The site on this DUF1795 domain-containing protein from Planctomycetia poses a problem of mixed chemistry. Target strands present oily side chains such as F92, F97 and I99 alongside polar Q35 and acidic E23 and E120, while a helix adds M64 and I67. A binder has to cover the oily surface without depriving the polar groups of partners.

Target sequence: MSASYEKFGVRFLYPENWAVAEEQLNEWPRSVSVQSPTGAYWELQVYPSRMSPVRLTNEVLEAMRQIYTDIESKAVTEDLWSVTAKGYDLDFFCLDFLITCSVRCFRVGSRTCLLTCQAESREFESQQAVFAAITKSLLDNA

Starting nanobody: QVQLVETGGGLVQPGGSLRLSCTASGFTISRFMMTWYRQAPGKQRELVAVILSGDGRTNYTDSVRGRFTISRDNTKNMVYLQMNSLKPEDTAVYYCNVHFRLSWGQGTQVTVSS

Structure prediction before any mutation:
């Protein structure tokens, strides 16, 4: 069963047992995330103008490197149905727990979307198909 | 809306104790990895302690192991950091966060001085 989210010109479907959280509703970038009961996290940040996907995702990586000194990164260019996204696949330890994070940035019309998926690595693997389905629903409605 | 508010900081003598609280709203902490960080003036923000969702496994950075304890109260939607045997090098602004999110609250200042 799925639920729908629709605000800020953003519409997507997500599993109904996942919880919605929103940030910076009165500021830019605006952010919405959905979280599984098991700790999987899908987050969309929307910027009000066209920005460089490479620059934005490099800023994310640099911010992460300041905290997670063992971070492994792999630059990715990925076709996501209707857009080409740029970003990183990241793996790092948080005090010995292995975390996987996927960062993708793409433009939609006059706006820029920054998509972050993250979880402990085993949970990330188990939820990849769900992350992809949420993202597809976002892009189908774009 | 996701909000995390840190409280409980203050001025304390070396060897003293403080308990920091992180009040969460807009999400349920029991579902997520929750982390304490700290940042001393002129230094990068660093990891202090983590508590996992589910079984509540914890870990700590080496400099605080045995002195600090992370815990949570799911009924109050709060995370705590019990800090014992405080040292001057523990002086910092302390932050809690969720899922390695890069958005930060105001934090709470801990100052350890004689």
């Amino acid at each position: 069963m799925s639920a729908s989210y629709e605000k800020f010109g953003v519409r997507f479907l997500y599993p109904e047992n996942w919880a919605v959280a929103e940030e910076q509703l009165n500021e830019w970038p605006r952010s919405v995330s959905v979280q599984s009961p098991t700790g999987a996290y899908w987050e969309l940040q929307v910027y009000p103008s066209r920005m460089s996907p490479v620059r934005l995702t490099n800023e994310v990586l640099e911010a992460m490197r300041q905290i997670y000194t063992d971070i492994e990164s792999k630059a990715v260019t990925e076709d996501l149905w209707s857009v080409t996204a740029k970003g990183y696949d990241l793996d790092f330890f948080c005090l010995d727990f292995l975390i996987t994070c996927s960062v993708r940035c793409f433009r939609v019309g006059s706006r820029t979307c920054l998509l972050t998926c993250q979880a402990e690595s085993r949970e990330f693997e188990s939820q990849q198909a769900v992350f992809a389905a949420i993202t597809k629903s976002l892009l189908d409605n774009a | 809306q996701v909000q995390l508010v840190e409280t409980g900081g203050g001025l304390v003598q070396p060897g003293g104790s403080l308990r920091l609280s992180c009040t969460a709203s807009g999400f349920t902490i029991s579902r997520f990895m929750m982390t304490w960080y700290r940042q001393a003036p002129g230094k990068q923000r660093e990891l202090v302690a983590v508590i996992l969702s589910g079984d509540g496994r914890t870990n700590y950075t080496d400099s605080v192991r045995g002195r600090f304890t992370i815990s949570r109260d799911n009924t109050k939607n709060m995370v705590y950091l019990q800090m014992n045997s405080l040292k001057p090098e523990d002086t910092a602004v302390y932050y809690c966060n969720v899922h390695f999110r890069l958005s930060w609250g105001q934090g709470t200042q801990v100052t350890v001085s004689s």

The structures here are modeled, so every effect on binding is a prediction, not a measurement. Numbering runs sequentially along each chain, without an antibody scheme. Mutations are always in the nanobody, and each variant is built on and compared with the best design so far.

## Variant 1: R31K, L52F

In CDR1, R31 hydrogen-bonds to the target's N17 backbone and rests on its P37. In CDR2, L52 lies against target F97. The variant scores below the starting design. F52 still meets F97, but K31 only grazes target S36, so the lost arginine contacts may contribute.

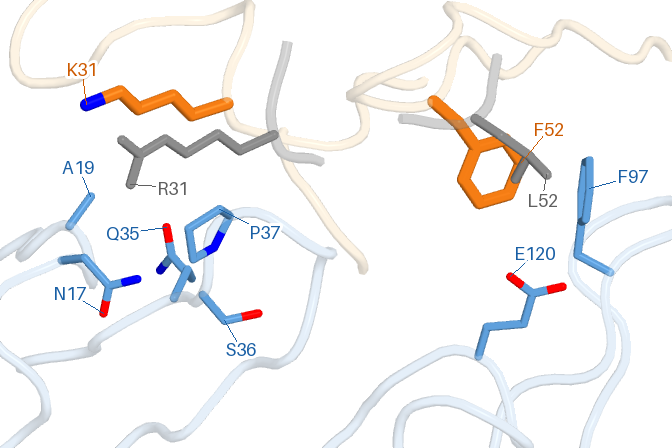
R31K and L52F near target N17, P37 and F97, with old side chains gray, new ones orange and target residues blue. Only one of the repeated predictions is pictured each time, with dashes for its possible hydrogen bonds; a bond that most other predictions lack is treated as absent in the text.

## Variant 2: N59Q, F100Y

N59 in CDR2 hydrogen-bonds to target D96 and the L95 backbone, while F100 in CDR3 nestles among target Y68, F92, C94, I99 and Q118. The pair is predicted to weaken binding. Q59 loses both hydrogen bonds, and Y100 contacts only target M64 and Q118. The longer amide may miss its partners, and the added hydroxyl may suit the oily patch poorly.

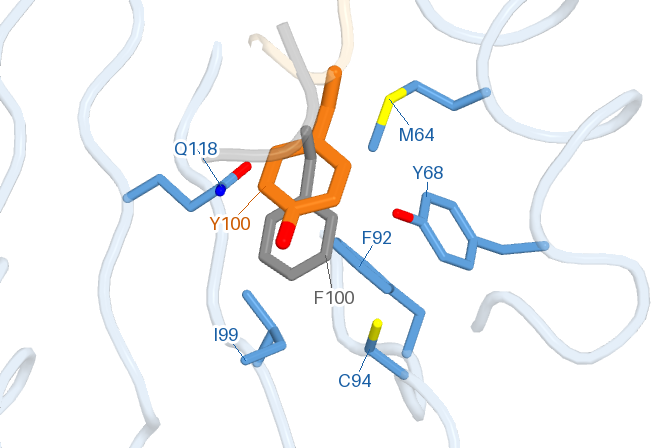
F100Y with target M64, Y68, F92 and I99.

## Variant 3: L52G, R57T, T58L, N59I

Binder L52, R57 and N59 all lean on target F97, which T58 only brushes. R57 also forms a salt bridge with target E120. This variant is predicted to bind far worse, and no reliable pose emerges. Losing packing, a charge and the hydrogen bonds of N59 together probably undermines CDR2.

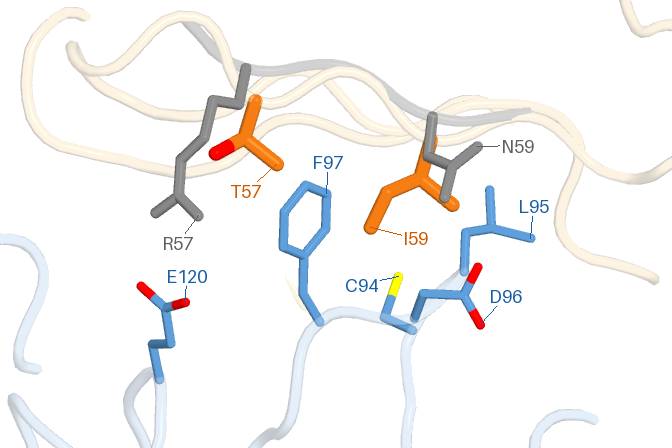
N59I and R57T, overlaid on the earlier design's pose, near target L95, F97 and E120.

## Variant 4: F32N, R57K

F32 in CDR1 covers target Q35, and R57 touches target F97 and pairs with E120. These mutations are predicted to stabilize the complex, and both carry forward. N32 lightly touches target Q35 and Y41, K57 keeps F97 without the salt bridge, and framework Q44 gains a hydrogen bond to target Q66. An amide may suit the polar surroundings better than a phenyl ring, though the contacts offer no clear explanation.

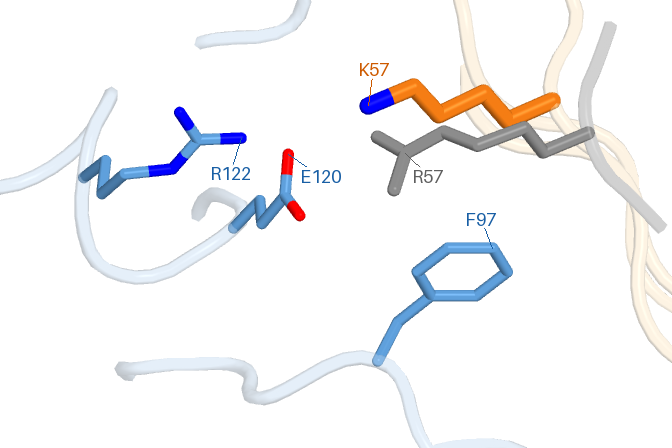
R57K beside target F97, E120 and R122.

## Variant 5: M33F, D55T, T58I, F100P

Binder M33 now contacts target I99, and F100 occupies the patch around target F92, C94 and I99. D55 has no steady partner, and T58 skims target F97. The variant scores above the best design so far, and all four mutations are kept.

The pose shifts. F33 takes over target F92, C94 and I99, while P100 settles against target Y41 and T116. T55 and I58 make only glancing contacts. Binder F27 gains target E23, L52 reaches target E120, and the R31 backbone bonds to target Q35. Covering the oily patch from CDR1 plausibly allows a better fit, but no single mutation can be credited.

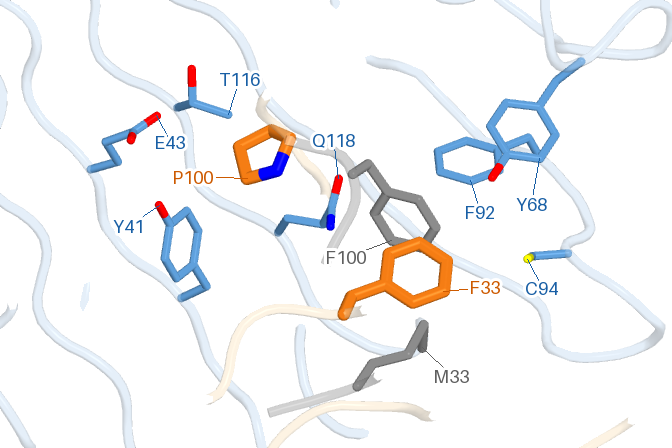
F100P and M33F among target Y41, F92, C94 and T116.

## Variant 6: L52D, P100S

L52 spans target F97 and E120, and P100 sits on target Y41 and T116. Replacing them is predicted to destabilize the complex greatly. The pose moves, D52 retains only F97, S100 makes faint contacts, and binder F33 leaves target F92. A carboxylate near acidic E120 is probably unfavorable, and serine lacks proline's rigid ring.

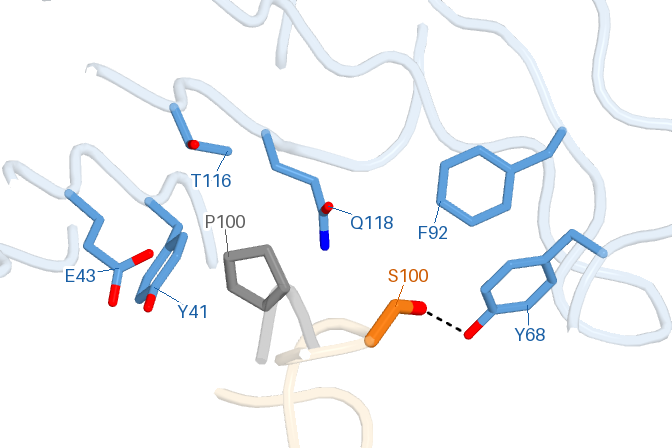
P100S with target Y41, Y68, F92 and T116.

## Variant 7: R31H, L52W

R31 bonds to target Q35 through its backbone, while L52 touches target F97 and E120. The result scores far below the best design so far. H31 keeps the bond and adds packing, but W52 trades F97 for target T38 and G39. Binder N59 loses its bond to the target's L95 backbone, suggesting that the bulky indole displaces CDR2.

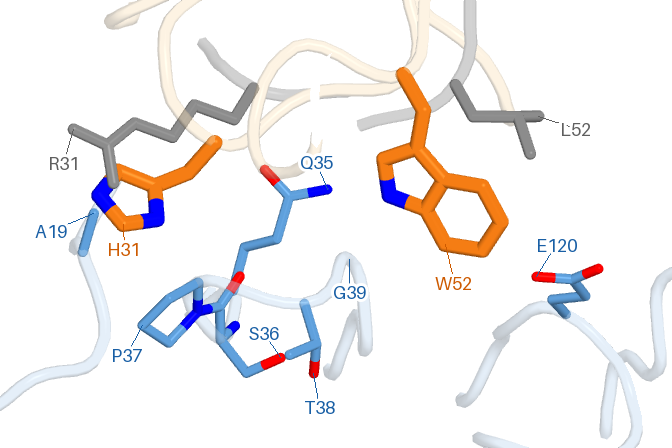
R31H and L52W near target Q35, P37, T38 and E120.

## Variant 8: F27L, F33T, V50A, I58T

F27 lies on target E23, F33 covers target F92, C94 and I99, and V50 meets target C94, L95 and F97. I58 just reaches F97. Binding is predicted to weaken sharply, with no dependable pose. Shrinking both F33 and V50 likely removes too much hydrophobic contact.

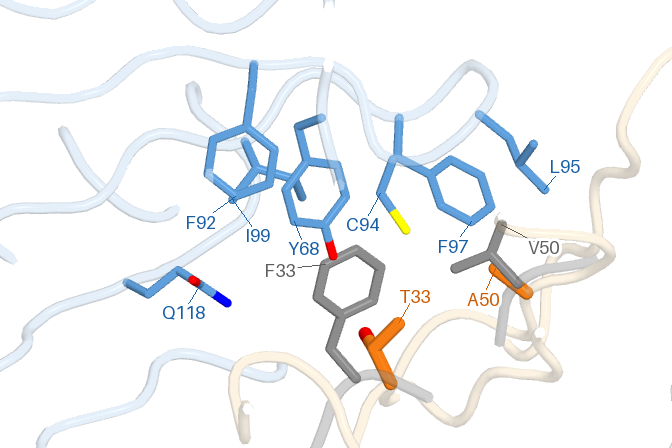
F33T and V50A with target F92, C94, F97 and I99.

## Variant 9: F27D, N32H, I58N, L102G

F27 rests on target E23, N32 on target Y41, and L102 in CDR3 on target M64 and I67. I58 remains peripheral. The variant is predicted to bind worse. H32 and N58 keep similar contacts, but D27 puts a negative charge beside E23, and G102 lets go of the helix. Repulsion and lost packing could both contribute.

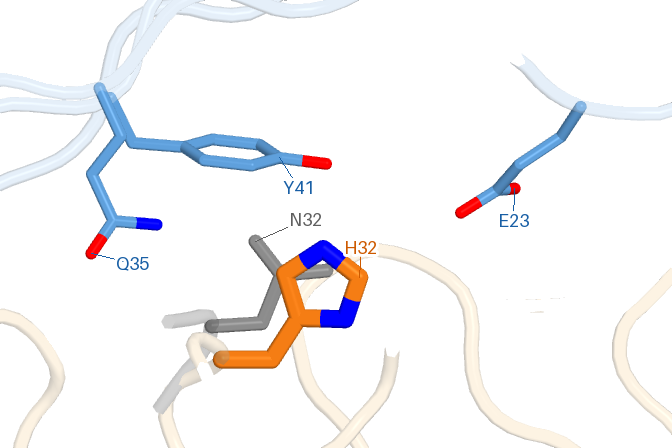
N32H near target E23, Q35 and Y41.

## Variant 10: L52I, G54E

L52 contacts target F97 and E120, while G54 hovers by the target stretch from S36 to G39. This pair scores far below the best design so far. In a shifted pose, I52 keeps only F97, E54 grazes target P37, and binder F33 loses target F92. Isoleucine's different branching or an unpaired glutamate may spoil the fit.

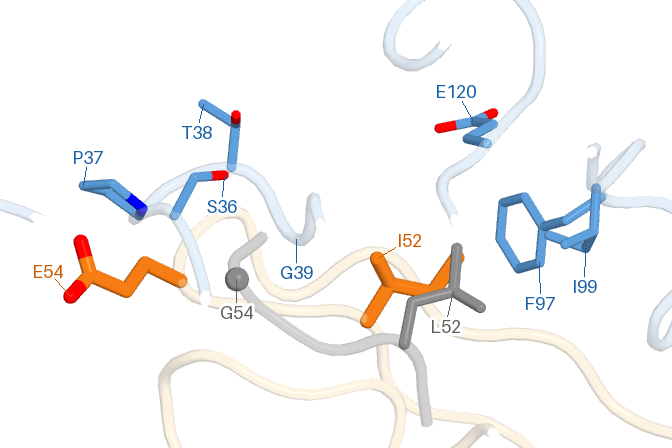
G54E and L52I near target P37, T38, F97 and E120.

## Variant 11: F33Y, L102F

F33 sits on target F92, C94 and I99, and L102 on target M64 and I67. The mutations are predicted to destabilize the complex severely. Y33 keeps I99 but exchanges F92 and C94 for target Q118, and F102 finds no lasting contact. Both nonpolar sites seem sensitive to side-chain shape.

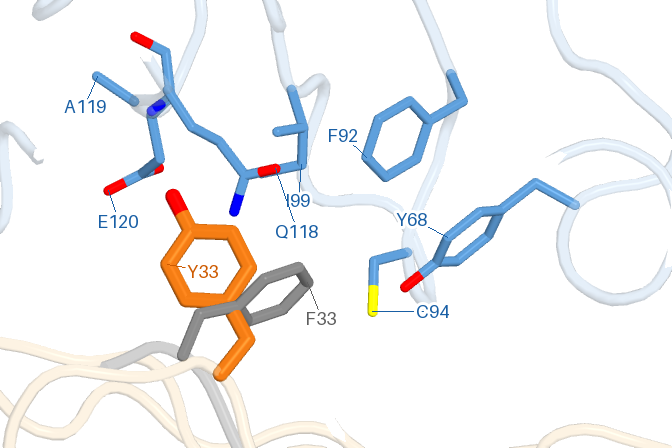
F33Y with target F92, C94, I99 and Q118.

## Variant 12: R31I, G54Y

R31 holds target Q35 by a backbone hydrogen bond, and G54 skirts the target's P37 loop. Predicted binding is essentially unchanged, and the variant is not kept. I31 preserves the bond, which needs no particular side chain. Y54 lies against target A19 and Q35, and binder S30 gains contacts, so position 54 apparently has room for a ring.

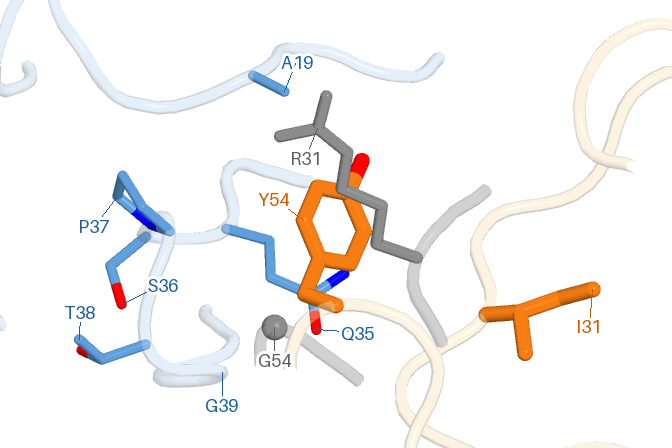
G54Y and R31I near target A19, Q35 and P37.

## Variant 13: T28Y, N32H, V50W, H99V

T28 brushes target E22 and E23, N32 touches target Y41, and V50 fits against target C94, L95 and F97. Binder H99 hydrogen-bonds to target Y68. The variant is predicted to bind much worse and has no trustworthy pose. Tryptophan may overfill valine's space, and V99 cannot supply the side-chain hydrogen bond.

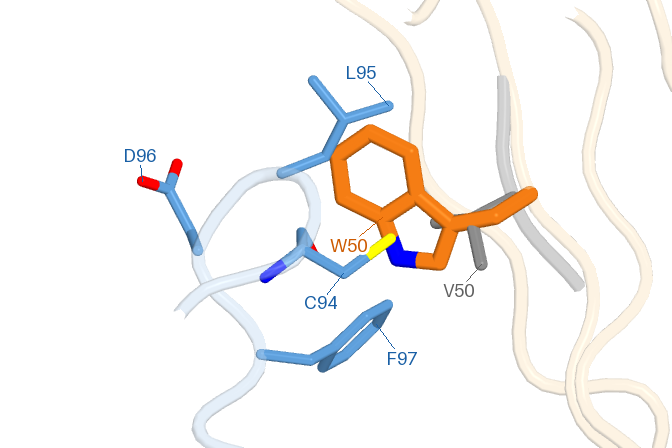
V50W, overlaid on the earlier design's pose, beside target C94, L95 and F97.

## Variant 14: P100G, R101G

P100 contacts target Y41 and T116, while R101 forms a salt bridge with target E23 and a hydrogen bond with target Q24. The double mutation is predicted to weaken binding greatly. Both glycines merely skim target I67, and binder H99 loses target Y68. Adjacent glycines probably leave CDR3 too flexible.

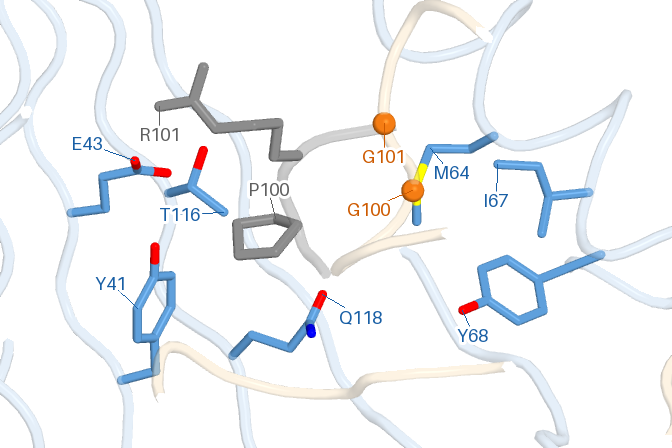
R101G and P100G with target Y41, I67, Y68 and T116.

## Variant 15: F33P, S53L

F33 covers the target's F92 patch, and S53 in CDR2 hydrogen-bonds to target Q35. This variant scores far below the best design so far. P33 has no stable contact, L53 touches target Q35 and Y41 without a hydrogen bond, and binder H99 loses target Y68. Giving up both aromatic packing and a polar bond is the likely cost.

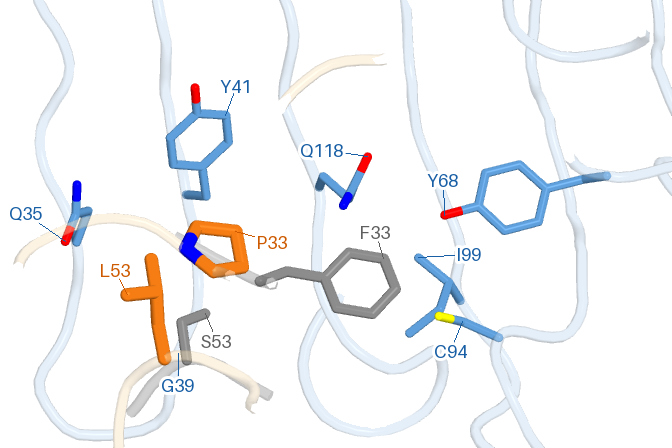
F33P and S53L near target Q35, Y41, C94 and I99.

## Variant 16: G54S, R101N

G54 makes only slight contact with the target's P37 loop, whereas R101 engages target E23 and Q24. The pair is predicted to strengthen binding, and both mutations carry forward. S54 hydrogen-bonds to target Q35 and the S36 backbone and rests on P37. N101 just grazes target I67, and framework Y37 loses target I67 and Y68. The new serine bonds may outweigh these losses, and the R101 salt bridge appears dispensable.

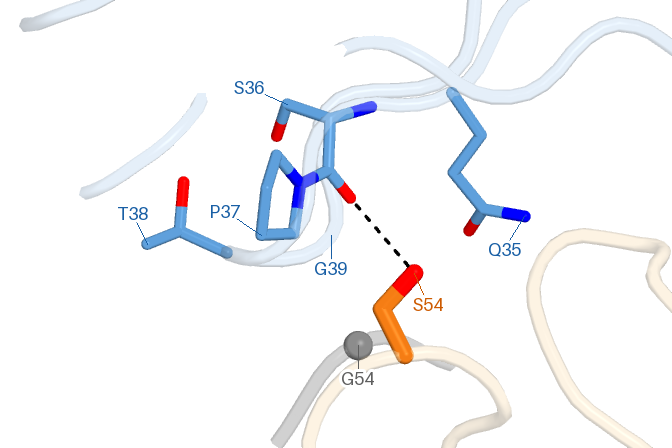
G54S beside target Q35, S36 and P37.

## Variant 17: N59F, L102K

N59 bonds to the target's L95 backbone and touches target F97, while L102 lies on target A63 and M64. The variant is predicted to bind far worse, with no convincing pose. Phenylalanine cannot replace the amide's hydrogen bond, and lysine brings a charge to a nonpolar helix face, so either could be responsible.

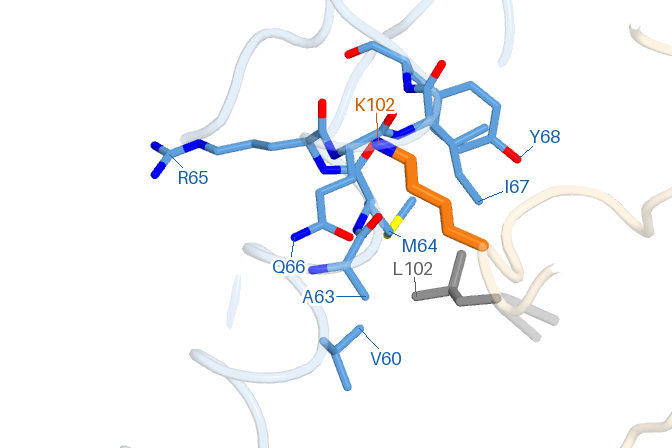
L102K, overlaid on the earlier design's pose, near target A63, M64 and I67.

## What the predictions favor

Variant 16 is the best overall. It carries F32N, M33F, G54S, D55T, R57K, T58I, F100P and R101N, has a confidently modeled interface, and is predicted to bind far better than the starting nanobody.

Final nanobody: QVQLVETGGGLVQPGGSLRLSCTASGFTISRNFMTWYRQAPGKQRELVAVILSSTGKINYTDSVRGRFTISRDNTKNMVYLQMNSLKPEDTAVYYCNVHPNLSWGQGTQVTVSS

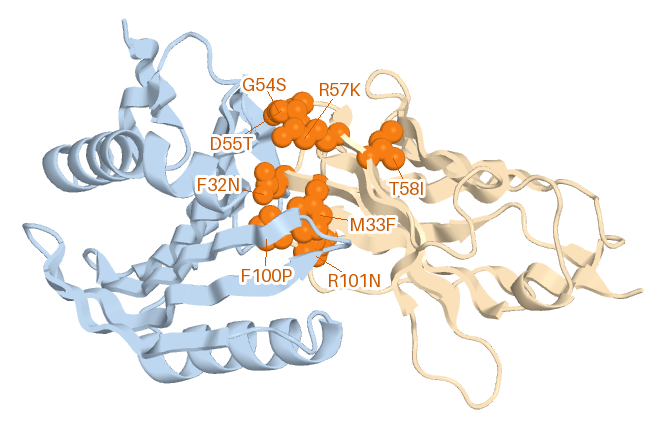
The final complex, with the target pale blue, the nanobody pale orange and side chains that differ from the start as orange spheres.

The predictions favor nonpolar side chains of the right shape at the core: binder F33 on target F92, C94 and I99, with V50 and L52 against target F97. In CDR3 they favor P100 on target Y41 and L102 on the target helix, which framework W104 also touches.

Around that core, they favor compact hydrogen-bonding groups. Binder N32, S53 and S54 converge on target Q35, N59 holds the target's L95 backbone, and H99 bonds to target Y68. In the final model, binder R31 pairs with target E23 and E43, and K57 with target E120, although an earlier variant tolerates isoleucine at 31.

The changes to avoid are acidic residues facing target E23 or E120, glycines in CDR3, much smaller or larger residues at binder position 50, and replacements for F33, L52, N59 or L102. Because mutations always come in groups here, each of these preferences remains an inference.